Mutational analysis of an antibody Fv against a Nocardioides acyltransferase

The target is an acyltransferase from Nocardioides, with the sequence: MFIGAGGAIREDVWLQCERDHSRITIGDRVTISRCVEIASIDPITLGDDCVIGFGSLITSGDHQRVDRRLTRPTGPITIGSSVFIGQGAIVMGGVTIGDGATVGAHAIVTRDVAPGQTVVGIPARPLGS

The starting Fv, numbered sequentially along each chain, is: VH: QVQLQESGPGLVKPSETLSLTCTVSGFPVGIDFWHWVRQAPGKGLEWLGVIAILGLTGYNTPFTSRLTISVDTSKNQFSLKLSSVTAADTAVYYCARLPEKYDAHWGQGTLVTVSS VL: EIVLTQSPDFQSVTPKEKVTITCRASQSVGTDLHWYQQKPDQSPKLLIKHASTLESGIPSRFSGSGSGTDFTLTINSLEAEDAATYYCQQDHTSLYTFGQGTKLEIK

Predicted complex (target, then binder):
């Protein structure tokens, strides 16, 4: 697990690496608000200058079908630089979020987000498409 | 293997609440997107809404004031309530997993008739 | 709201012929367009996802093409069991919509 300089991590934040290949890499000047969870089975990368809103979930794992208590990998998550993750948003595994993207409050991201793109809703989709 | 099955009353009186439950087998209900879709007799498919992880929901615009979708992870079920029904709400109601991260699956459907 | 308009509404066809059904979106949906088959008194069954990807277990005589606003479902060498209503569906926005349906009958 690697965390850059100049950022802030608030109260009740959970950063967890669950497997041998699990890795959380966080760039410089990243702000992680209260009650955020980042749970890695597959690698999770956040670039520089990201803001992660209150109560958000970023996870590369889910429960295995055979044993519902075991987690399984759902693919790596790559979040670029200067990304804003809105309050209560959820980022699922296997997703790339491009530089400067915005994820709306309470959105659930299941697909890649292009650089500079704003996505909203459940499941999250481009605003104004 | 994932299976979905709708259950609930087949007859509902006008102005009352239509209530259905979908039982999910073979997959945890709490970690995916679960949909309700209906089909009036002789008509096409109409998407009603979705429930996702943490109980978050999205509803089709005409239904935002009348529709509630909820989940019970302890029973591995999700449910639909549609208030203030009229004869126009008579339809076959399907629960479904639509294409997203996992394979699509549909329940067999249940006819709900709104009649006096 | 994205409106999907299918053509034709109805078609009566002879077995072994090639059938083409179109779906036009009121605005671009990229490749976020899926095709379903519904036989009488049955639930819908996914045939094609993401415009052109054949769902597992679906016969290879089914294919899909298109992107943006214009999409086509093709059935090569129609079989009797293909008599059904076919729907397109988009999930490009969080407000999912279906086309009005295309009913195929076998002559």
């Amino acid at each position: 697990m690697f965390i850059g300089a100049g950022g802030a991590i608030r109260e009740d934040v959970w950063l967890q690496c669950e497997r041998d290949h699990s890795r959380i890499t966080i760039g410089d000047r990243v702000t992680i608000s209260r009650c955020v969870e980042i749970a890695s089975i597959d690698p999770i990368t956040l670039g520089d200058d990201c803001v992660i809103g209150f109560g958000s979930l970023i996870t590369s794992g889910d429960h295995q079908r055979v044993d519902r208590r075991l987690t399984r990998p759902t693919g790596p998550i790559t979040i670029g630089s200067s990304v804003f993750i809105g309050q209560g948003a959820i980022v699922m595994g296997g997703v790339t979020i491009g530089d400067g993207a915005t994820v709306g409050a309470h959105a659930i991201v299941t697909r890649d987000v292009a650089p500079g793109q704003t996505v909203v809703g459940i499941p999250a989709r481009p605003l104004g498409s | 293997q994932v299976q979905l099955q709708e259950s609930g009353p087949g007859l509902v009186k006008p102005s009352e609440t239509l209530s259905l439950t979908c039982t999910v087998s073979g997959f945890p209900v709490g970690i995916d997107f679960w949909h309700w879709v209906r089909q009036a007799p002789g008509k096409g498919l109409e998407w009603l809404g979705v429930i996702a992880i943490l109980g978050l929901t999205g509803y089709n615009t005409p239904f935002t004031s009348r529709l509630t979708i909820s989940v019970d992870t302890s029973k591995n079920q999700f449910s639909l309530k549609l208030s203030s029904v009229t004869a126009a709400d008579t339809a076959v109601y399907y629960c479904a997993r639509l294409p997203e991260k996992y394979d699509a699956h549909w329940g067999q459907g249940t006819l709900v008739t709104v009649s006096s | 709201e994205i409106v999907l308009t299918q053509s034709p509404d109805f078609q009566s066809v002879t077995p072994k012929e090639k059938v083409t059904i179109t779906c036009r979106a009121s605005q671009s949906v990229g490749t976020d367009l899926h095709w379903y088959q519904q036989k009488p008194d049955q639930s819908p069954k996914l045939l094609i996802k993401h415009a052109s990807t054949l769902e597992s277990g679906i016969p290879s005589r089914f294919s899909g093409s298109g992107s943006g606003t214009d999409f086509t479902l093709t059935i090569n060498s129609l079989e009797a069991e293909d008599a059904a209503t076919y729907y397109c569906q988009q999930d490009h926005t969080s407000l999912y919509t279906f086309g009005q349906g295309t009913k195929l009958e076998i002559k």

All structures and binding outcomes described here are computed rather than measured.

(1) The first mutant has aspartate in place of heavy-chain Pro28, which makes no steady contact, and glutamine in place of heavy-chain Tyr102, which hydrogen-bonds to target Asp62 and Arg72 and rests against the latter. It ranks worse than the starting design and is set aside. No reliable bound structure emerges, but losing the tyrosine's contacts is a plausible cause.

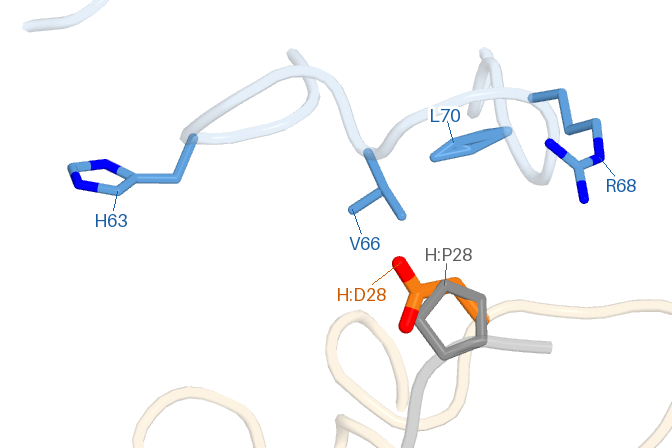
Aspartate in place of heavy-chain Pro28, with the old side chain gray, the new one orange, and target His63, Val66, Arg68 and Leu70 blue. Here and below, any dashes link polar atoms that lie close in one sampled model; the discussion ignores those that don't recur across predictions.

(2) The heavy chain receives glutamate in place of Gly26, histidine in place of Phe27 and aspartate in place of Tyr102. The glycine has no stable contact, the phenylalanine grazes target Arg72, and the tyrosine bonds to target Asp62 and Arg72. The combination is predicted to be deleterious. Its placement is uncertain, although a short aspartate is unlikely to reproduce the tyrosine's packing.

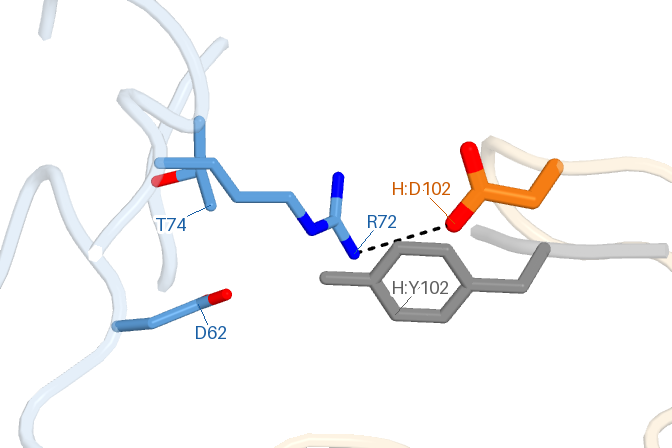
Aspartate in place of heavy-chain Tyr102, with target Asp62, Arg72 and Thr74.

(3) This mutant carries glycine in place of heavy-chain Leu54, arginine in place of heavy-chain Lys101 and serine in place of light-chain Tyr96. On the target, the leucine touches Ile90, the lysine hydrogen-bonds to the backbone of Gly93 and Thr110, and the tyrosine brushes Pro123 and Arg125. The set is predicted to be neutral, so the starting design stands. The glycine and serine make no lasting contact, while the arginine keeps the Gly93 bond and lies against target Met92 and Thr110. Together with new heavy-chain contacts to target Arg65, Arg68 and Ile122, this may offset the losses.

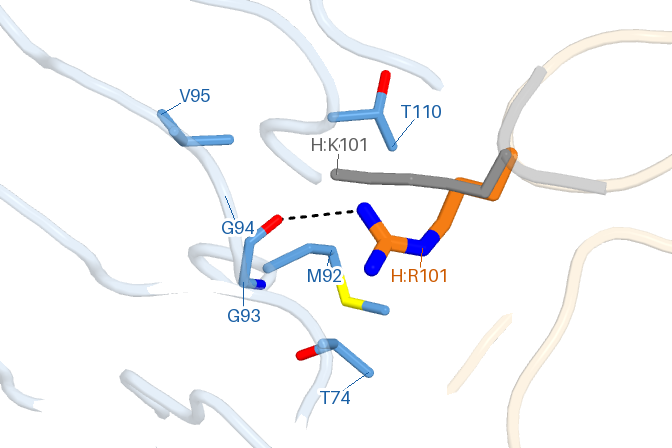
Arginine in place of heavy-chain Lys101, with target Met92, Gly93 and Thr110.

(4) The sole mutation is aspartate in place of heavy-chain Glu100, which forms salt bridges with target Arg111 and Arg125, hydrogen-bonds to Thr110 and lies against Thr110 and Pro123. The mutant ranks worse and yields no dependable pose. Since the charge is unchanged, the likely problem is reach: aspartate is one methylene shorter.

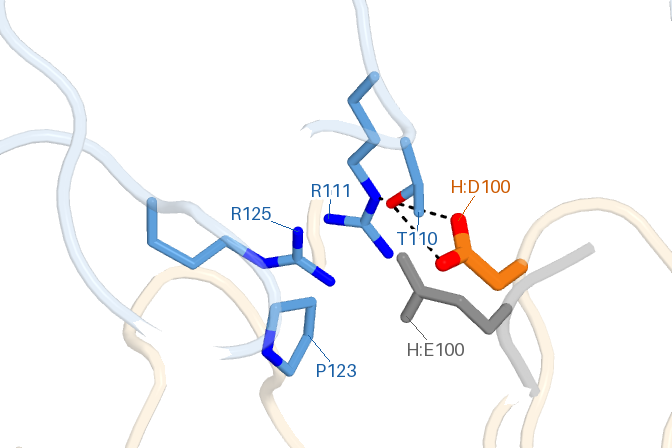
Aspartate in place of heavy-chain Glu100, with target Thr110, Arg111, Pro123 and Arg125.

(5) Methionine is tried in place of light-chain His92, which rests on target Ser129. The ranking is about the same, and the mutation is not kept. Methionine meets the same serine, suggesting that this contact does not require histidine's polar ring.

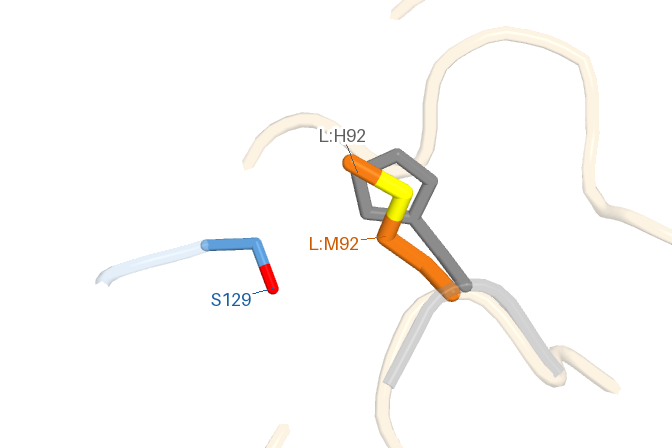
Methionine in place of light-chain His92, with target Ser129.

(6) Phenylalanine in place of heavy-chain Ile53, which contacts target Ile90, is paired with serine in place of light-chain Gln27, which hydrogen-bonds to the backbone of target Ser129. The pair is predicted to be neutral and is not adopted. The ring spreads over target Ile90, Met92 and Ile108, while the new serine loses the bond. These effects may cancel, or both may be small.

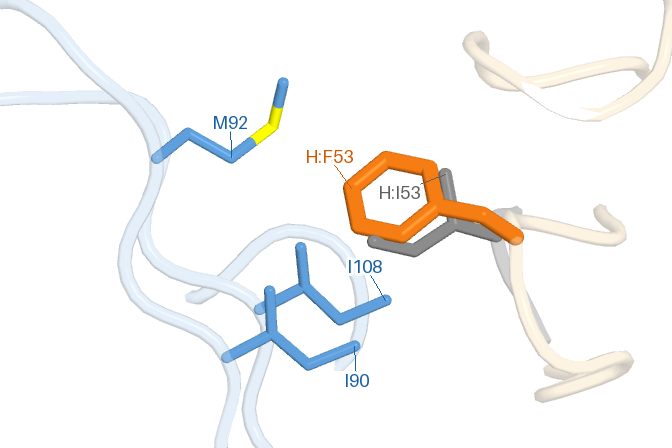
Phenylalanine in place of heavy-chain Ile53, with target Ile90, Met92 and Ile108.

(7) Isoleucine stands in place of heavy-chain Phe33, and tryptophan in place of both light-chain Asp32 and His92. On the target, the phenylalanine covers Ile108, Thr110 and Pro123, the aspartate pairs with Arg111, and the histidine touches Ser129. The mutant ranks better and becomes the best design so far. The isoleucine retains Thr110 and Pro123, while light-chain Trp32 and Trp92 lie against target Arg111 and Pro126, respectively. Heavy-chain Pro28 and Ile31 gain contact with target Arg72, though light-chain Asp91 loses its salt bridge to target Arg125. The interface may settle into a better overall fit, but no single mutation can be credited.

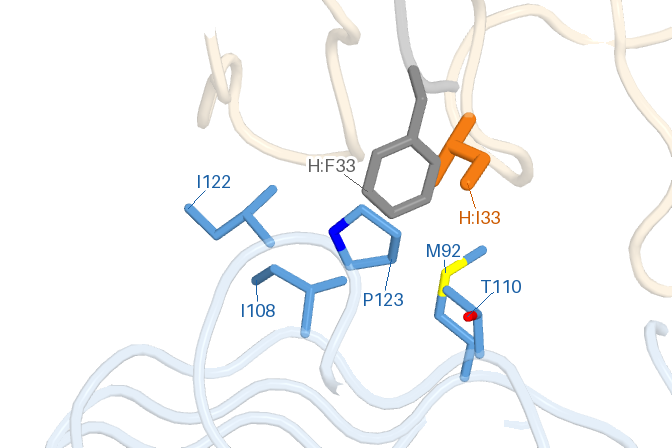
Isoleucine in place of heavy-chain Phe33, with target Ile108, Thr110 and Pro123.

(8) Glutamate is introduced in place of both heavy-chain Ile33, which contacts target Thr110 and Pro123, and light-chain Trp32, which leans on target Arg111. The result ranks far worse than the best design so far. No trustworthy complex is modelled, but burying a carboxylate against the largely nonpolar surface around Pro123 would probably be costly.

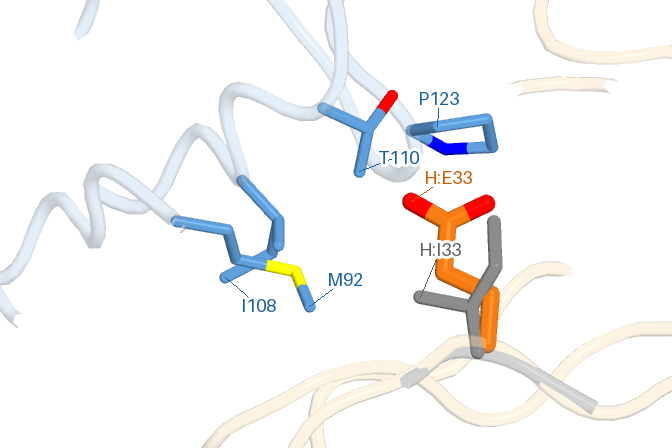
Glutamate in place of heavy-chain Ile33, overlaid on the earlier design's pose, with target Met92, Ile108, Thr110 and Pro123.

(9) The heavy chain takes tyrosine in place of Leu56, arginine in place of Gly58 and serine in place of Glu100. On the target, the leucine meets Ile108, the glycine skims Ile122, and the glutamate engages Thr110, Arg111 and Arg125. These mutations are predicted to be strongly deleterious, and the pose is unresolved. Serine cannot form the salt bridges, and the two larger residues may also crowd the target's isoleucines.

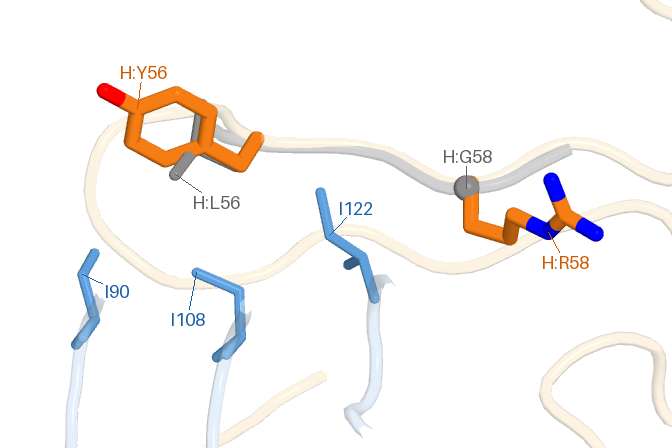
Tyrosine and arginine in place of heavy-chain Leu56 and Gly58, overlaid on the earlier design's pose, with target Ile90, Ile108 and Ile122.

(10) Serine in place of heavy-chain Ile31, which sits against target Asp62, Arg72 and Thr74, accompanies aspartate in place of heavy-chain Glu100, the partner of target Thr110, Arg111 and Arg125. This mutant ranks worse. The serine makes only glancing contacts, and the aspartate holds Thr110 and Arg111 but misses Arg125. That supports the argument from reach in mutant 4, although lost packing may contribute.

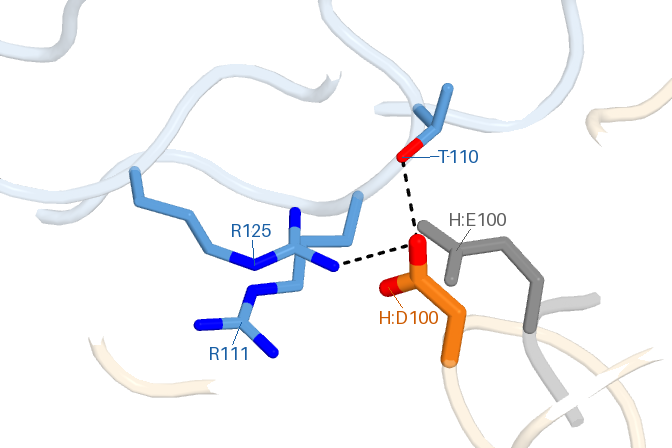
Aspartate in place of heavy-chain Glu100, with target Thr110, Arg111 and Arg125.

(11) Arginine in place of heavy-chain Lys101 is combined with aspartate in place of light-chain Trp32. The lysine now bonds to the backbone of target Gly93 and Gly94, and the tryptophan rests on target Arg111. The pair is predicted to be beneficial and is carried forward. The new arginine bonds to the backbone of target Gly93 and Thr110 and lies along Met92 and Thr110, while the aspartate restores the salt bridge to Arg111. Either the broader guanidinium group or the recovered charge pair could account for the gain.

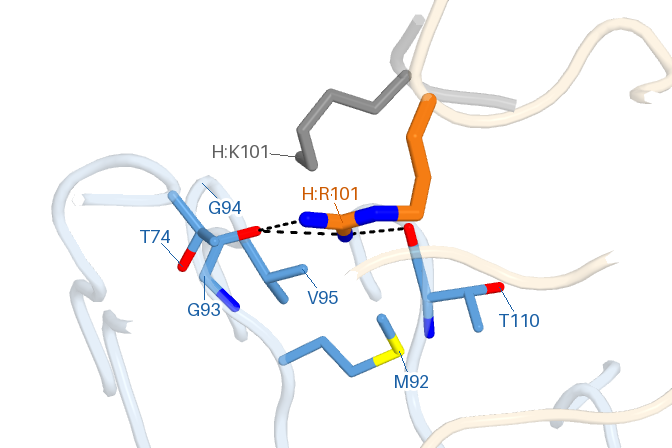
Arginine in place of heavy-chain Lys101, with target Met92, Gly93, Gly94 and Thr110.

(12) Arginine is tested in place of heavy-chain Leu54, which contacts target Leu57 and Ile90. The mutant ranks better and is now the best design so far. Arginine preserves both contacts and adds a salt bridge to target Glu37 and a hydrogen bond to the backbone of Gly55. Its aliphatic stem apparently does the leucine's work while its charged tip reaches polar partners, outweighing the contacts that heavy-chain Ile53 loses with target Ile90 and Met92.

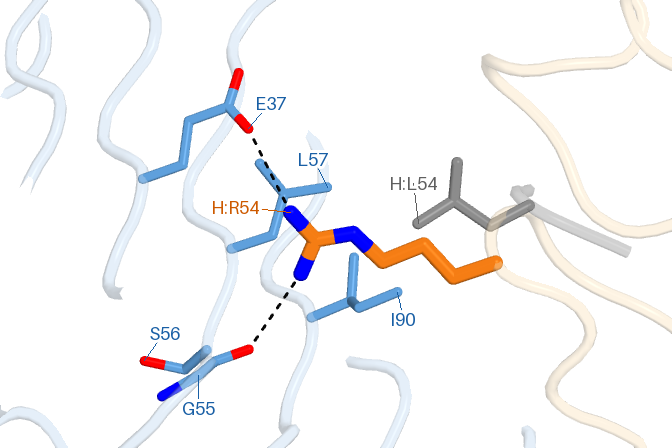
Arginine in place of heavy-chain Leu54, with target Glu37, Gly55, Leu57 and Ile90.

(13) This mutant has tyrosine in place of heavy-chain Ile31, which touches target Gly61, Asp62 and Thr74, and leucine in place of light-chain Ser94, which hydrogen-bonds to the backbone of target Pro123. It ranks far worse and cannot be placed with confidence. Tyrosine may be too bulky for its site, and leucine lacks the hydroxyl for that bond.

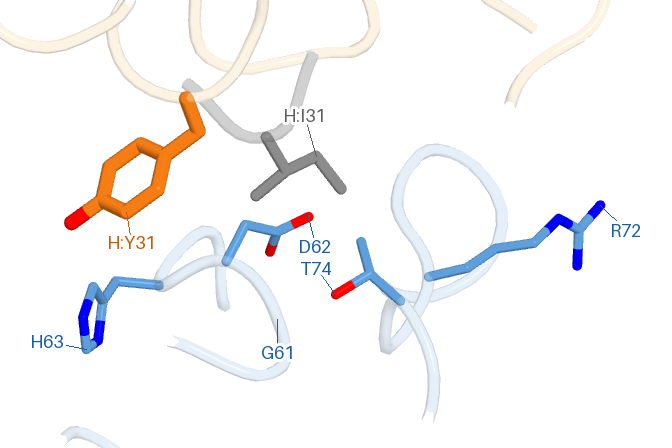
Tyrosine in place of heavy-chain Ile31, with target Gly61, Asp62 and Thr74.

(14) The heavy chain carries phenylalanine in place of Ile33, glutamate in place of Arg54 and alanine in place of Thr57. On the target, the isoleucine contacts Met92, Thr110 and Pro123, the arginine engages Glu37, Gly55, Leu57 and Ile90, and the threonine grazes Ile122. The combination is predicted to be deleterious. Phenylalanine exchanges Met92 for target Ile108 and Ile122, alanine changes little, and glutamate keeps only Ile90. The lost pairing with Glu37 is a likely cause, although the ring's effect cannot be separated from it.

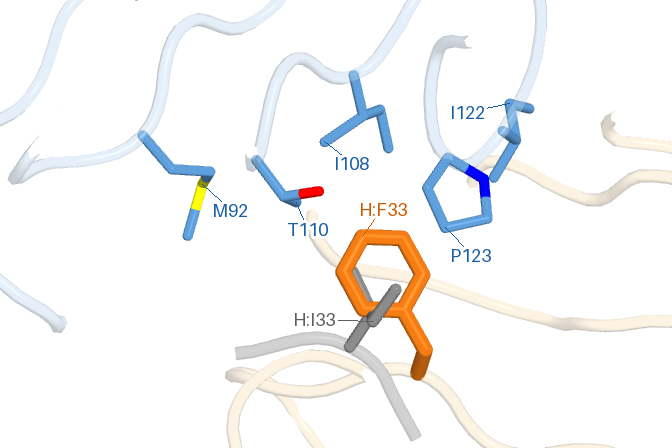
Phenylalanine in place of heavy-chain Ile33, with target Met92, Ile108, Thr110, Ile122 and Pro123.

(15) The mutations are aspartate in place of heavy-chain Ile31, glutamate in place of heavy-chain Tyr102 and glycine in place of light-chain Trp92. On the target, the isoleucine meets Gly61, Asp62 and Thr74, the tyrosine now only brushes Thr74, and the tryptophan rests on Ser129. The mutant ranks worse, even though the glutamate forms salt bridges with target Arg65 and Arg72. The aspartate bonds to target His63 but lies near the like-charged Asp62, and the glycine makes little contact. Repulsion and lost packing may outweigh the new bonds.

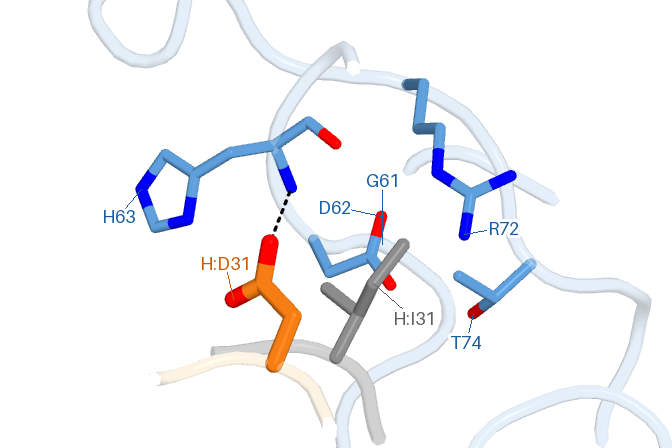
Aspartate in place of heavy-chain Ile31, with target Gly61, Asp62, His63 and Thr74.

(16) Leucine is put in place of heavy-chain Glu100, which still bonds to target Thr110 and bridges Arg111 and Arg125. The mutation is predicted to be strongly deleterious. No reliable structure is obtained, but a nonpolar side chain can supply none of these bonds, which suggests that charge matters here as well as length.

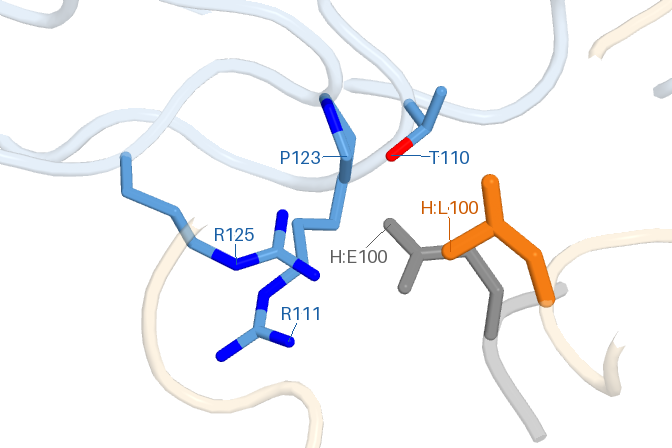
Leucine in place of heavy-chain Glu100, with target Thr110, Arg111, Pro123 and Arg125.

(17) Glutamine is examined in place of light-chain Asp91, which pairs with target Arg111 and hydrogen-bonds through its own backbone to target Arg125. Predicted to be neutral, the mutation is not retained. The backbone bond survives, while the salt bridge disappears and light-chain Trp92 leaves target Ser129. Heavy-chain Glu100 and light-chain Asp32 may already satisfy the charge on Arg111.

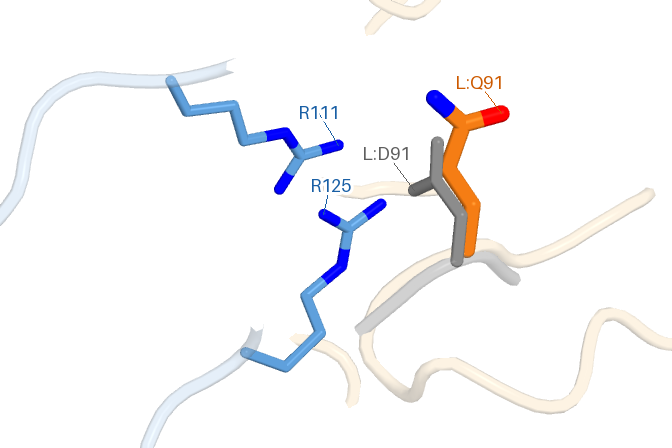
Glutamine in place of light-chain Asp91, with target Arg111 and Arg125.

The best design overall is mutant 12, which ranks far better than the start and has an interface predicted with moderate confidence. It differs from the start by heavy-chain Ile33, Arg54 and Arg101 and light-chain Trp92, and its sequence is: VH: QVQLQESGPGLVKPSETLSLTCTVSGFPVGIDIWHWVRQAPGKGLEWLGVIAIRGLTGYNTPFTSRLTISVDTSKNQFSLKLSSVTAADTAVYYCARLPERYDAHWGQGTLVTVSS VL: EIVLTQSPDFQSVTPKEKVTITCRASQSVGTDLHWYQQKPDQSPKLLIKHASTLESGIPSRFSGSGSGTDFTLTINSLEAEDAATYYCQQDWTSLYTFGQGTKLEIK

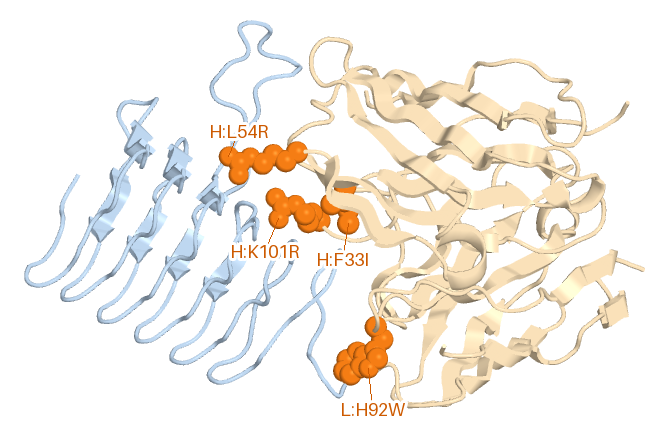
The final complex, with the target pale blue, the binder pale orange and the side chains that differ from the start as orange spheres.

The predictions most clearly favor two long, charged heavy-chain residues, each supported by single mutations. Glutamate at position 100 spans target Thr110, Arg111 and Arg125, and arginine at position 54 crosses target Leu57 and Ile90 to reach Glu37. Evidence from combined mutations is less direct, but favors isoleucine at heavy-chain positions 31 and 33 for packing, arginine at heavy-chain 101 for bonds to the target backbone, aspartate at light-chain 32 opposite target Arg111, and serine at light-chain 94 beside target Pro123. Light-chain positions 91 and 92 appear more tolerant.

The predictions disfavor shortening or neutralizing heavy-chain Glu100. Less certainly, they also disfavor acidic residues facing target Glu37, Asp62 or the nonpolar surface around Pro123, a marked change of size at heavy-chain 31, and small polar or acidic replacements for heavy-chain Tyr102. Overall, they favor side chains that match the local charge and reach their partners while preserving the surrounding packing.